The binder, a 71-residue helical minibinder, covered a mostly helical surface of epidermin decarboxylase from Bacillota, where hydrophobic side chains lay beside polar ones and short stretches of loop.

Target sequence: MYGKLLICATASINVININHYIVELKQHFDEVNILFSPSSKNFINTDVLKLFCDNLYDEIKDPLLNHINIVENHEYILVLPASANTINKIANGICDNLLTTVCLTGYQKLFIFPNMNIRMWGNPFLQKNIDLLKNNDVKVYSPDMNKSFEISSGRYKNNITMPNIENVLNFVLNNEKRPLD

Starting binder: SPVLTPAKRAELLRRLGDGDYDGFSDELVDDYHAILASTDRFSPAEIDGRTAQLRRELNEIIRIVKERRQQ

Modelled complex:
């Protein structure tokens, strides 16, 4: 058992079956908790999500939520999936909501799983921000690429795909060996 | 009292044990919505109790499969 895991849900979360991810992660962690950005709430049925997760942090429903307490209560903080916007905010120290404030405060526990359009992934300003994060010991997963069929063009195209849980677990566990002073 | 029939519970254990996480979660969402829709048979307080019970039964199934994998 690997302790308590926090998923920071960004707007990109609509591309995964979050209930599936939570169920599988709960096979390995003591708790799986969710923190929403304001933008992600439009894509998630929170009543259904409460069935699966252990705790759900919503800064609008609970204005007493404290980013320091949230960071201290978790061994692992995952941004999964991480949008380009969120990556850029984290790399530049922007704390414009509870999610970005938790990411700033807990950067030493942070695991970022990028997911975005391949053209956005190729953007040099984004890649500079990813390099900056990696150079400061923030763990950033290298996205998988797969061919997917594009109906509009009738052709296969390379796209960034979501990591399966095995890849998430291997990345998190292989990078936890570096204790923070 | 249990919300899941023994047959449903056994199927959910099988799906989770086999790594069919999509099938597992989708069936539980269906069971949850069926409870919410049972207003002709249960009061609002009884429906709340039944959703809480479903969550406990879900967590028990998750723990059983987790323990089997860690054996």
């Amino acid at each position: 058992m690997y302790g308590k895991l926090l998923i920071c849900a960004t707007a990109s979360i609509n591309v995964i079956n979050i209930n599936h991810y939570i169920v599988e992660l709960k096979q390995h962690f003591d708790e799986v908790n969710i923190l929403f950005s304001p933008s992600s709430k439009n894509f998630i049925n929170t009543d259904v999500l409460k069935l699966f997760c252990d705790n759900l942090y919503d800064e609008i429903k609970d204005p007493l939520l404290n980013h320091i307490n949230i960071v201290e209560n978790h061994e692992y903080i995952l941004v999964l999936p991480a949008s380009a916007n969120t990556i850029n905010k984290i790399a530049n120290g922007i704390c414009d909501n509870l999610l970005t404030t938790v990411c700033l405060t807990g950067y030493q526990k942070l695991f970022i799983f990028p997911n975005m359009n391949i053209r956005m992934w190729g953007n040099p300003f984004l890649q500079k921000n990813i390099d900056l994060l990696k150079n400061n010991d923030v763990k950033v997963y290298s996205p998988d690429m797969n061919k997917s069929f594009e109906i509009s063009s009738g052709r296969y195209k390379n796209n960034i795909t979501m990591p399966n849980i095995e890849n998430v677990l291997n990345f998190v566990l292989n990078n936890e060996k570096r204790p923070l002073d | 009292s249990p919300v899941l029939t023994p047959a449903k519970r056994a199927e959910l254990l099988r799906r989770l044990g086999d790594g069919d996480y999509d099938g597992f979660s989708d069936e539980l969402v269906d069971d949850y919505h069926a409870i919410l829709a049972s207003t002709d048979r249960f009061s609002p307080a009884e429906i709340d109790g039944r959703t809480a019970q479903l969550r406990r039964e879900l967590n028990e199934i998750i723990r059983i499969v987790k323990e089997r994998r860690q054996q």

The binder's second helix lay across target H20, V23, E24, V48, L51 and F52, while its third ran from target D54 and L51 toward K26, Q27 and M1. Each variant was built on the template, the best design up to that point, and compared with it. All structures and outcomes here were computed, and none was confirmed by experiment.

## Variant 1: position 10

A to D at position 10 was expected to weaken binding. Binder A10 sat in the first helix with no stable target contact, and the variant could not be placed reliably on the target. Contacts did not explain this, though aspartate favors helices less than alanine and may have unsettled the fold.

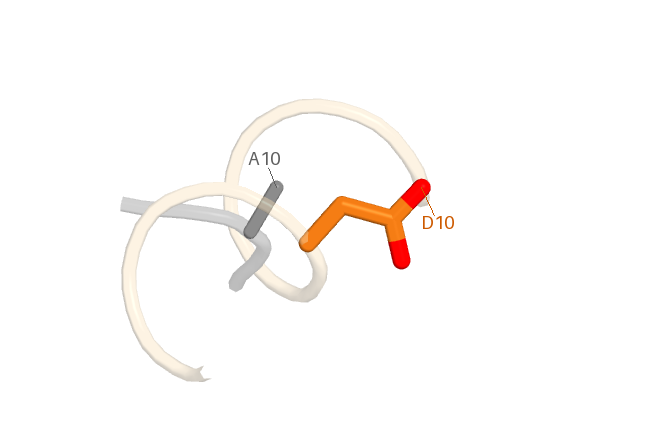
A to D at position 10, overlaid on the template's pose with no target residue near enough to draw; close-ups show old side chains in gray, new ones in orange and target residues in blue. Throughout, dashed lines are the polar contacts of just the one model drawn; the text goes by what most predictions agree on, which may be fewer bonds.

## Variant 2: positions 33 and 55

For predicted binding, H to F at position 33 with R to A at position 55 was strongly detrimental. Binder H33 had only grazed target V48, but R55 had rested against target L51 and hydrogen-bonded to the backbone of K50, C53 and D54. No dependable pose emerged. Alanine cannot make those side-chain bonds, a plausible cause, although neither mutation was tested alone.

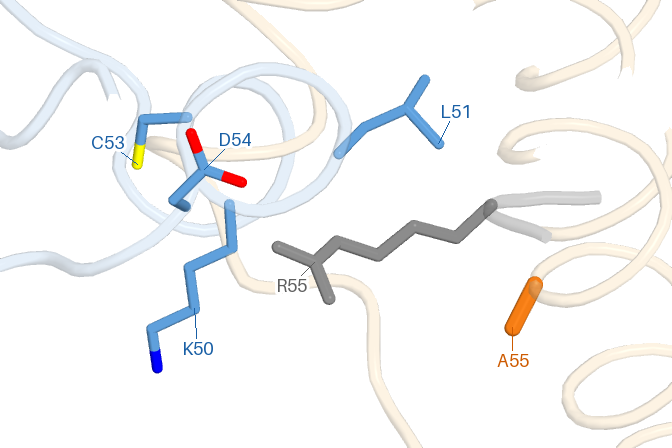
R to A at position 55, overlaid on the template's pose beside target K50, L51, C53 and D54.

## Variant 3: positions 55 and 62

R to Y at position 55 and I to K at position 62, placed in the template, shifted predicted binding unfavorably. The binder's position became uncertain. Tyrosine lacks arginine's spread of hydrogen-bond donors, and the new lysine put a positive charge where binder I62 had leaned on target K26. Either could have contributed.

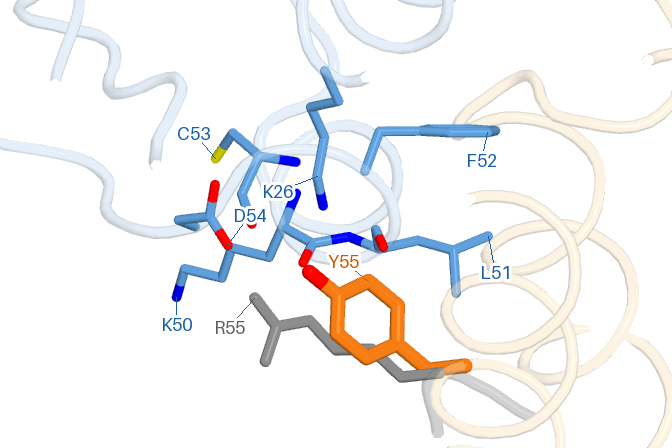
R to Y at position 55, overlaid on the template's pose near target K26 and K50 through D54.

## Variant 4: position 29

V to E at position 29 was expected to reduce affinity. Binder V29, in the second helix, had packed against target F52, and the variant had no trustworthy pose. A carboxylate probably suited this hydrophobic spot poorly.

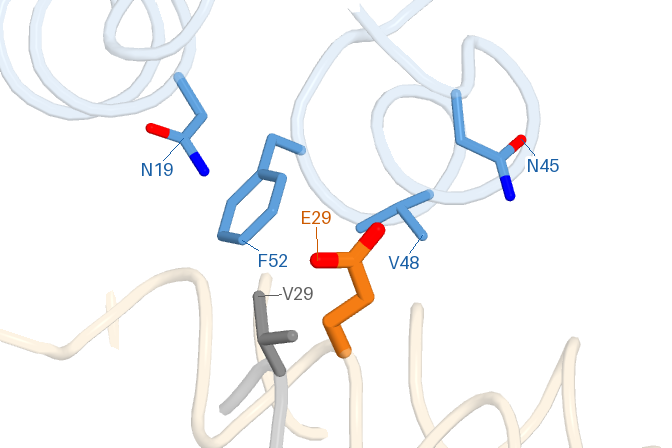
V to E at position 29, with target N19, N45, V48 and F52.

## Variant 5: positions 28 and 62

In terms of modelled binding, L to I at position 28 with I to S at position 62 was highly detrimental. Binder L28 had contacted target F52, and I62 had contacted target K26; afterward the docking was unresolved. Serine offers little surface to a lysine's aliphatic stem, and isoleucine branches differently from leucine, but their effects could not be separated.

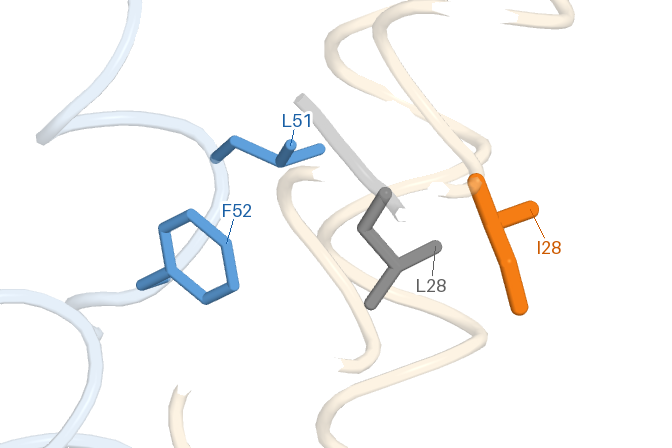
L to I at position 28, overlaid on the template's pose next to target L51 and F52.

## Variant 6: positions 26 and 59

Introducing D to R at position 26 and N to Q at position 59 gave a large favorable shift in predicted binding. Binder residue 26 only brushed target N17, before and after. Binder Q59, in the third helix, kept the asparagine's hydrogen bond to target K26 and added bonds to the backbone of L51 and F52, presumably through its longer reach.

Elsewhere, binder Y21 gained contact with target Q27, and Q70 with target M1. Binder D22 lost its bond to target H20, R55 its bond to target D54, and L54 its packing on target L51. The credit belonged to the pair, and this variant became the template.

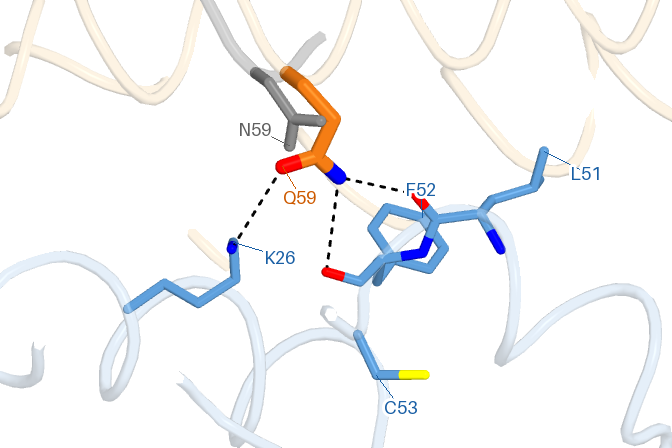
N to Q at position 59, with target K26, L51, F52 and C53.

## Variant 7: position 29

V to M at position 29 was predicted to weaken binding. Methionine touched target V48 and F52, as valine did in the template, but binder Y21 lost contact with target Q27, and S25 with target N19. The longer side chain may have nudged the helix. Together with the glutamate result, this suggested a place for a compact hydrophobic residue.

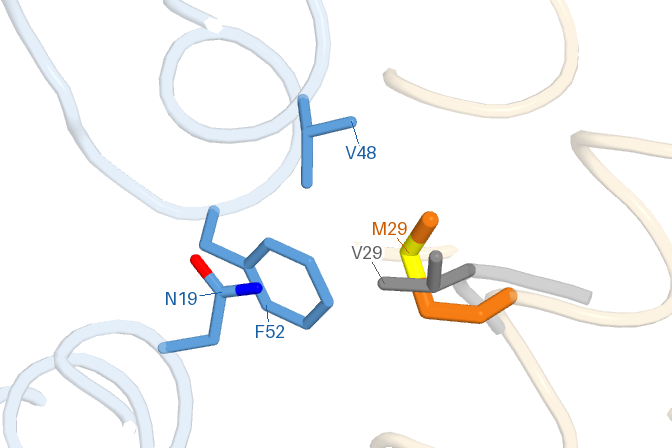
V to M at position 29, with target N19, V48 and F52.

## Variant 8: positions 21, 55 and 65

As far as computed binding went, combining Y to Q at position 21, R to Q at position 55 and V to L at position 65 was very detrimental. Binder Y21 had spread across target H20, V23, E24 and Q27, R55 had bonded to the backbone of target K50 and C53, and V65 had skimmed target Q27. None of the replacements held a lasting contact.

The pose moved, and binder F24, S25 and L28 came away from target V23, N19 and F52, respectively. Losing both the ring and the arginine likely left the helices poorly anchored.

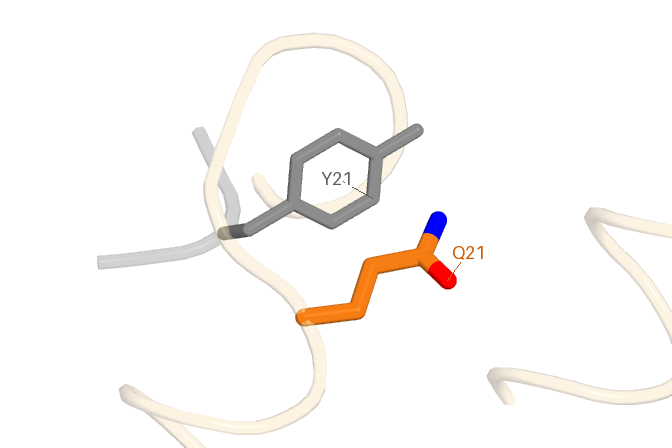
Y to Q at position 21, with the template overlaid on the variant's pose and no target residue near enough to draw.

## Variant 9: position 22

D to H at position 22 left predicted binding about where it was. Both side chains lay against target H20, suggesting that this contact did not need a negative charge. The template kept D22.

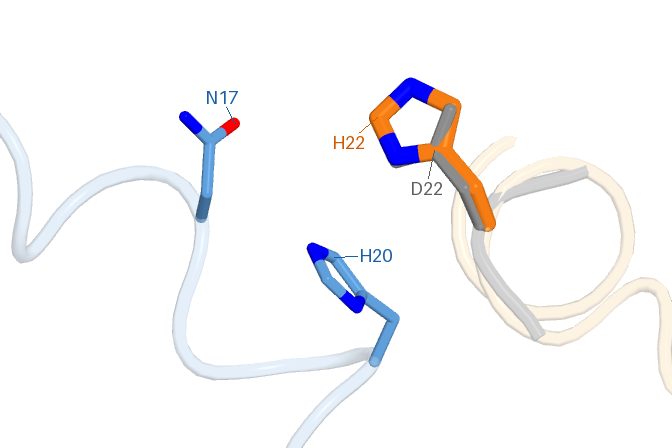
D to H at position 22, with target N17 and H20.

## Variant 10: positions 21, 29 and 62

Y to N at position 21, V to M at position 29 and I to Y at position 62 were together expected to weaken binding greatly. No reliable complex was modelled. Asparagine could hardly cover the tyrosine's footprint around target V23, and a bulky ring replaced binder I62 beside target K26 and Q27. M29 had already been unfavorable alone; the other mutations' shares were unknown.

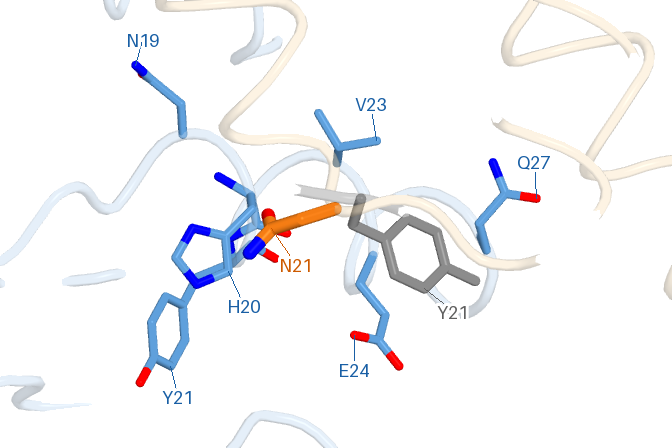
Y to N at position 21, overlaid on the template's pose near target N19, H20, V23, E24 and Q27.

## Variant 11: position 25

For modelled affinity, S to V at position 25 was beneficial. Binder S25 had touched target N19 and F52, and valine kept these contacts while also reaching H20. Its methyl groups probably filled the space beside the aromatic rings better than a hydroxyl. Binder D22 regained its bond to target H20 and I62 picked up target V23, while Y21 lost contact with target H20. V25 joined the template.

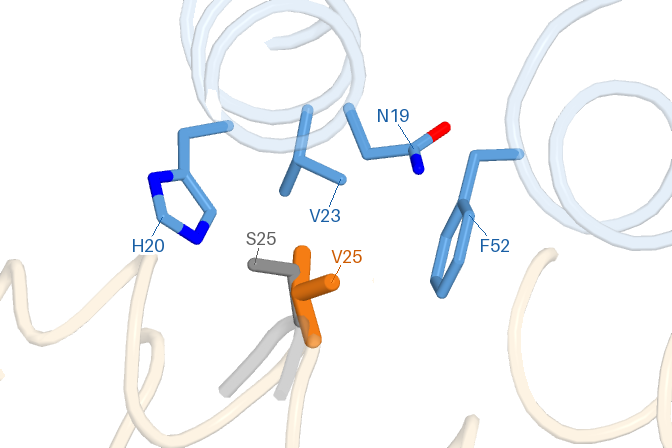
S to V at position 25, with target N19, H20, V23 and F52.

## Variant 12: positions 22, 58 and 65

Adding D to R at position 22, L to V at position 58 and V to N at position 65 shifted predicted binding sharply for the worse. Binder D22 had bonded to target H20, L58 had packed against target L51 and F52, and V65 had lightly touched target Q27. The variant found no convincing pose. Shortening L58 may have left a hydrophobic gap, but no mutation was isolated.

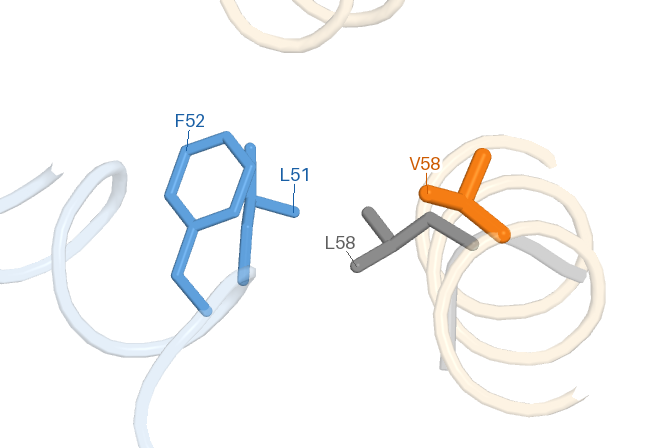
L to V at position 58, overlaid on the template's pose beside target L51 and F52.

## Variant 13: positions 22, 28 and 51

D to R at position 22, L to V at position 28 and T to I at position 51 were expected to improve binding. Binder R22 preserved the packing and hydrogen bond with target H20, whose ring can either donate or accept such bonds. Binder V28 still met target F52, and I51 just reached target L51, where threonine had made no stable contact. Binder F24 gained target F52, perhaps given room by the smaller V28, while I62 lost target V23.

All three mutations entered the template, with none individually credited. The presence of R22 here suggested that variant 12 had suffered from its other mutations or their combination.

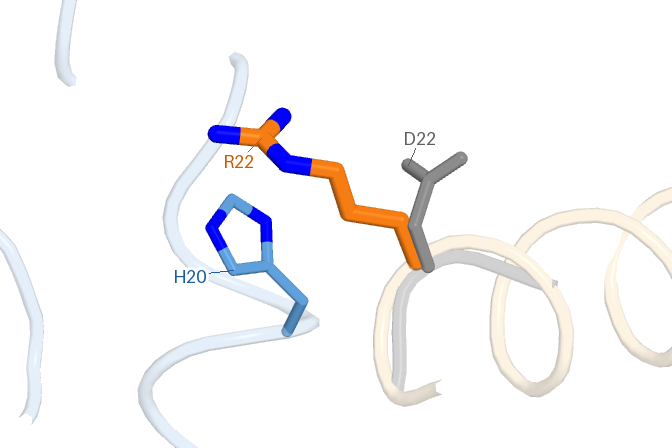
D to R at position 22, with target H20.

## Variant 14: positions 21, 54 and 70

For computed binding, Y to Q at position 21, L to F at position 54 and Q to M at position 70 were jointly very detrimental. Binder Y21 had covered target V23, E24 and Q27, L54 had grazed target L51, and Q70 had rested on target M1. The pose became indeterminate. Every variant lacking Y21 fared much worse, which pointed to the ring, though other mutations always accompanied its loss.

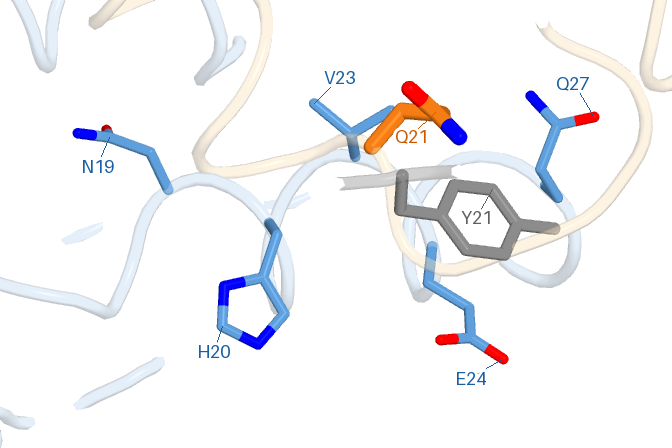
Y to Q at position 21, overlaid on the template's pose near target N19, H20, V23, E24 and Q27.

## Variant 15: position 16

L to S at position 16, made in the template, caused a large unfavorable shift in predicted binding, with no reliable pose. Binder L16, in the first helix, had made only glancing contact with target V23 and Q27, seemingly too little to explain this. The leucine may instead have supported the binder's own hydrophobic core.

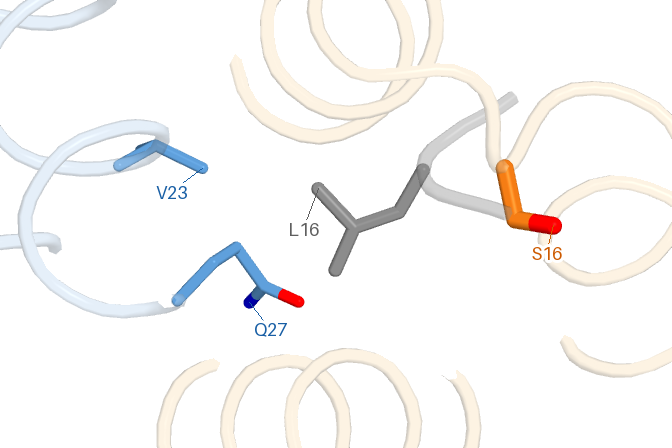
L to S at position 16, overlaid on the template's pose near target V23 and Q27.

## What the predictions favored

Variant 13 was the best design overall, with a confidently modelled interface and far better predicted binding than the start. It carried R22, V25, R26, V28, I51 and Q59.

Final binder: SPVLTPAKRAELLRRLGDGDYRGFVREVVDDYHAILASTDRFSPAEIDGRIAQLRRELQEIIRIVKERRQQ

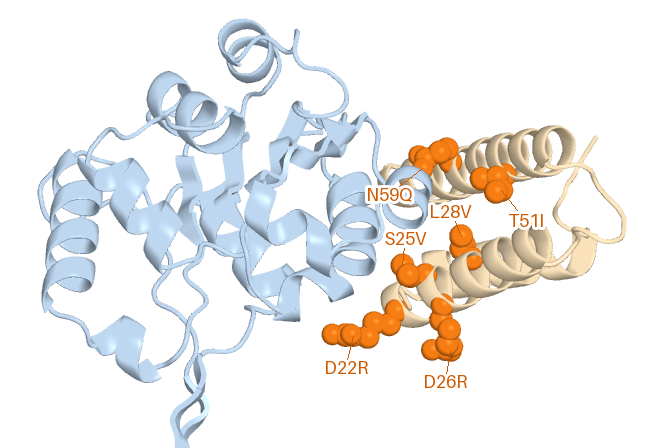
The final complex, with the target in pale blue, the binder in pale orange and side chains that differ from the start as orange spheres.

The predictions favored hydrophobic cover for target V23, V48, L51 and F52, supplied by compact valines at binder positions 25, 28 and 29 and aromatic rings at 21, 24 and 32. In the third helix, they favored long hydrogen-bond donors, R55 and Q59, reaching the target backbone between K50 and D54. Binder I62 added aliphatic packing on target K26, with K66, R69 and Q70 extending the interface over target Q27 and M1. Position 22, facing target H20, accepted varied polar side chains.

The mutations to avoid were glutamate or methionine at binder position 29, aspartate at 10 and serine at 16. Replacing Y21, R55, L58 or I62 also accompanied weaker predicted binding, though that evidence came only from combined mutations.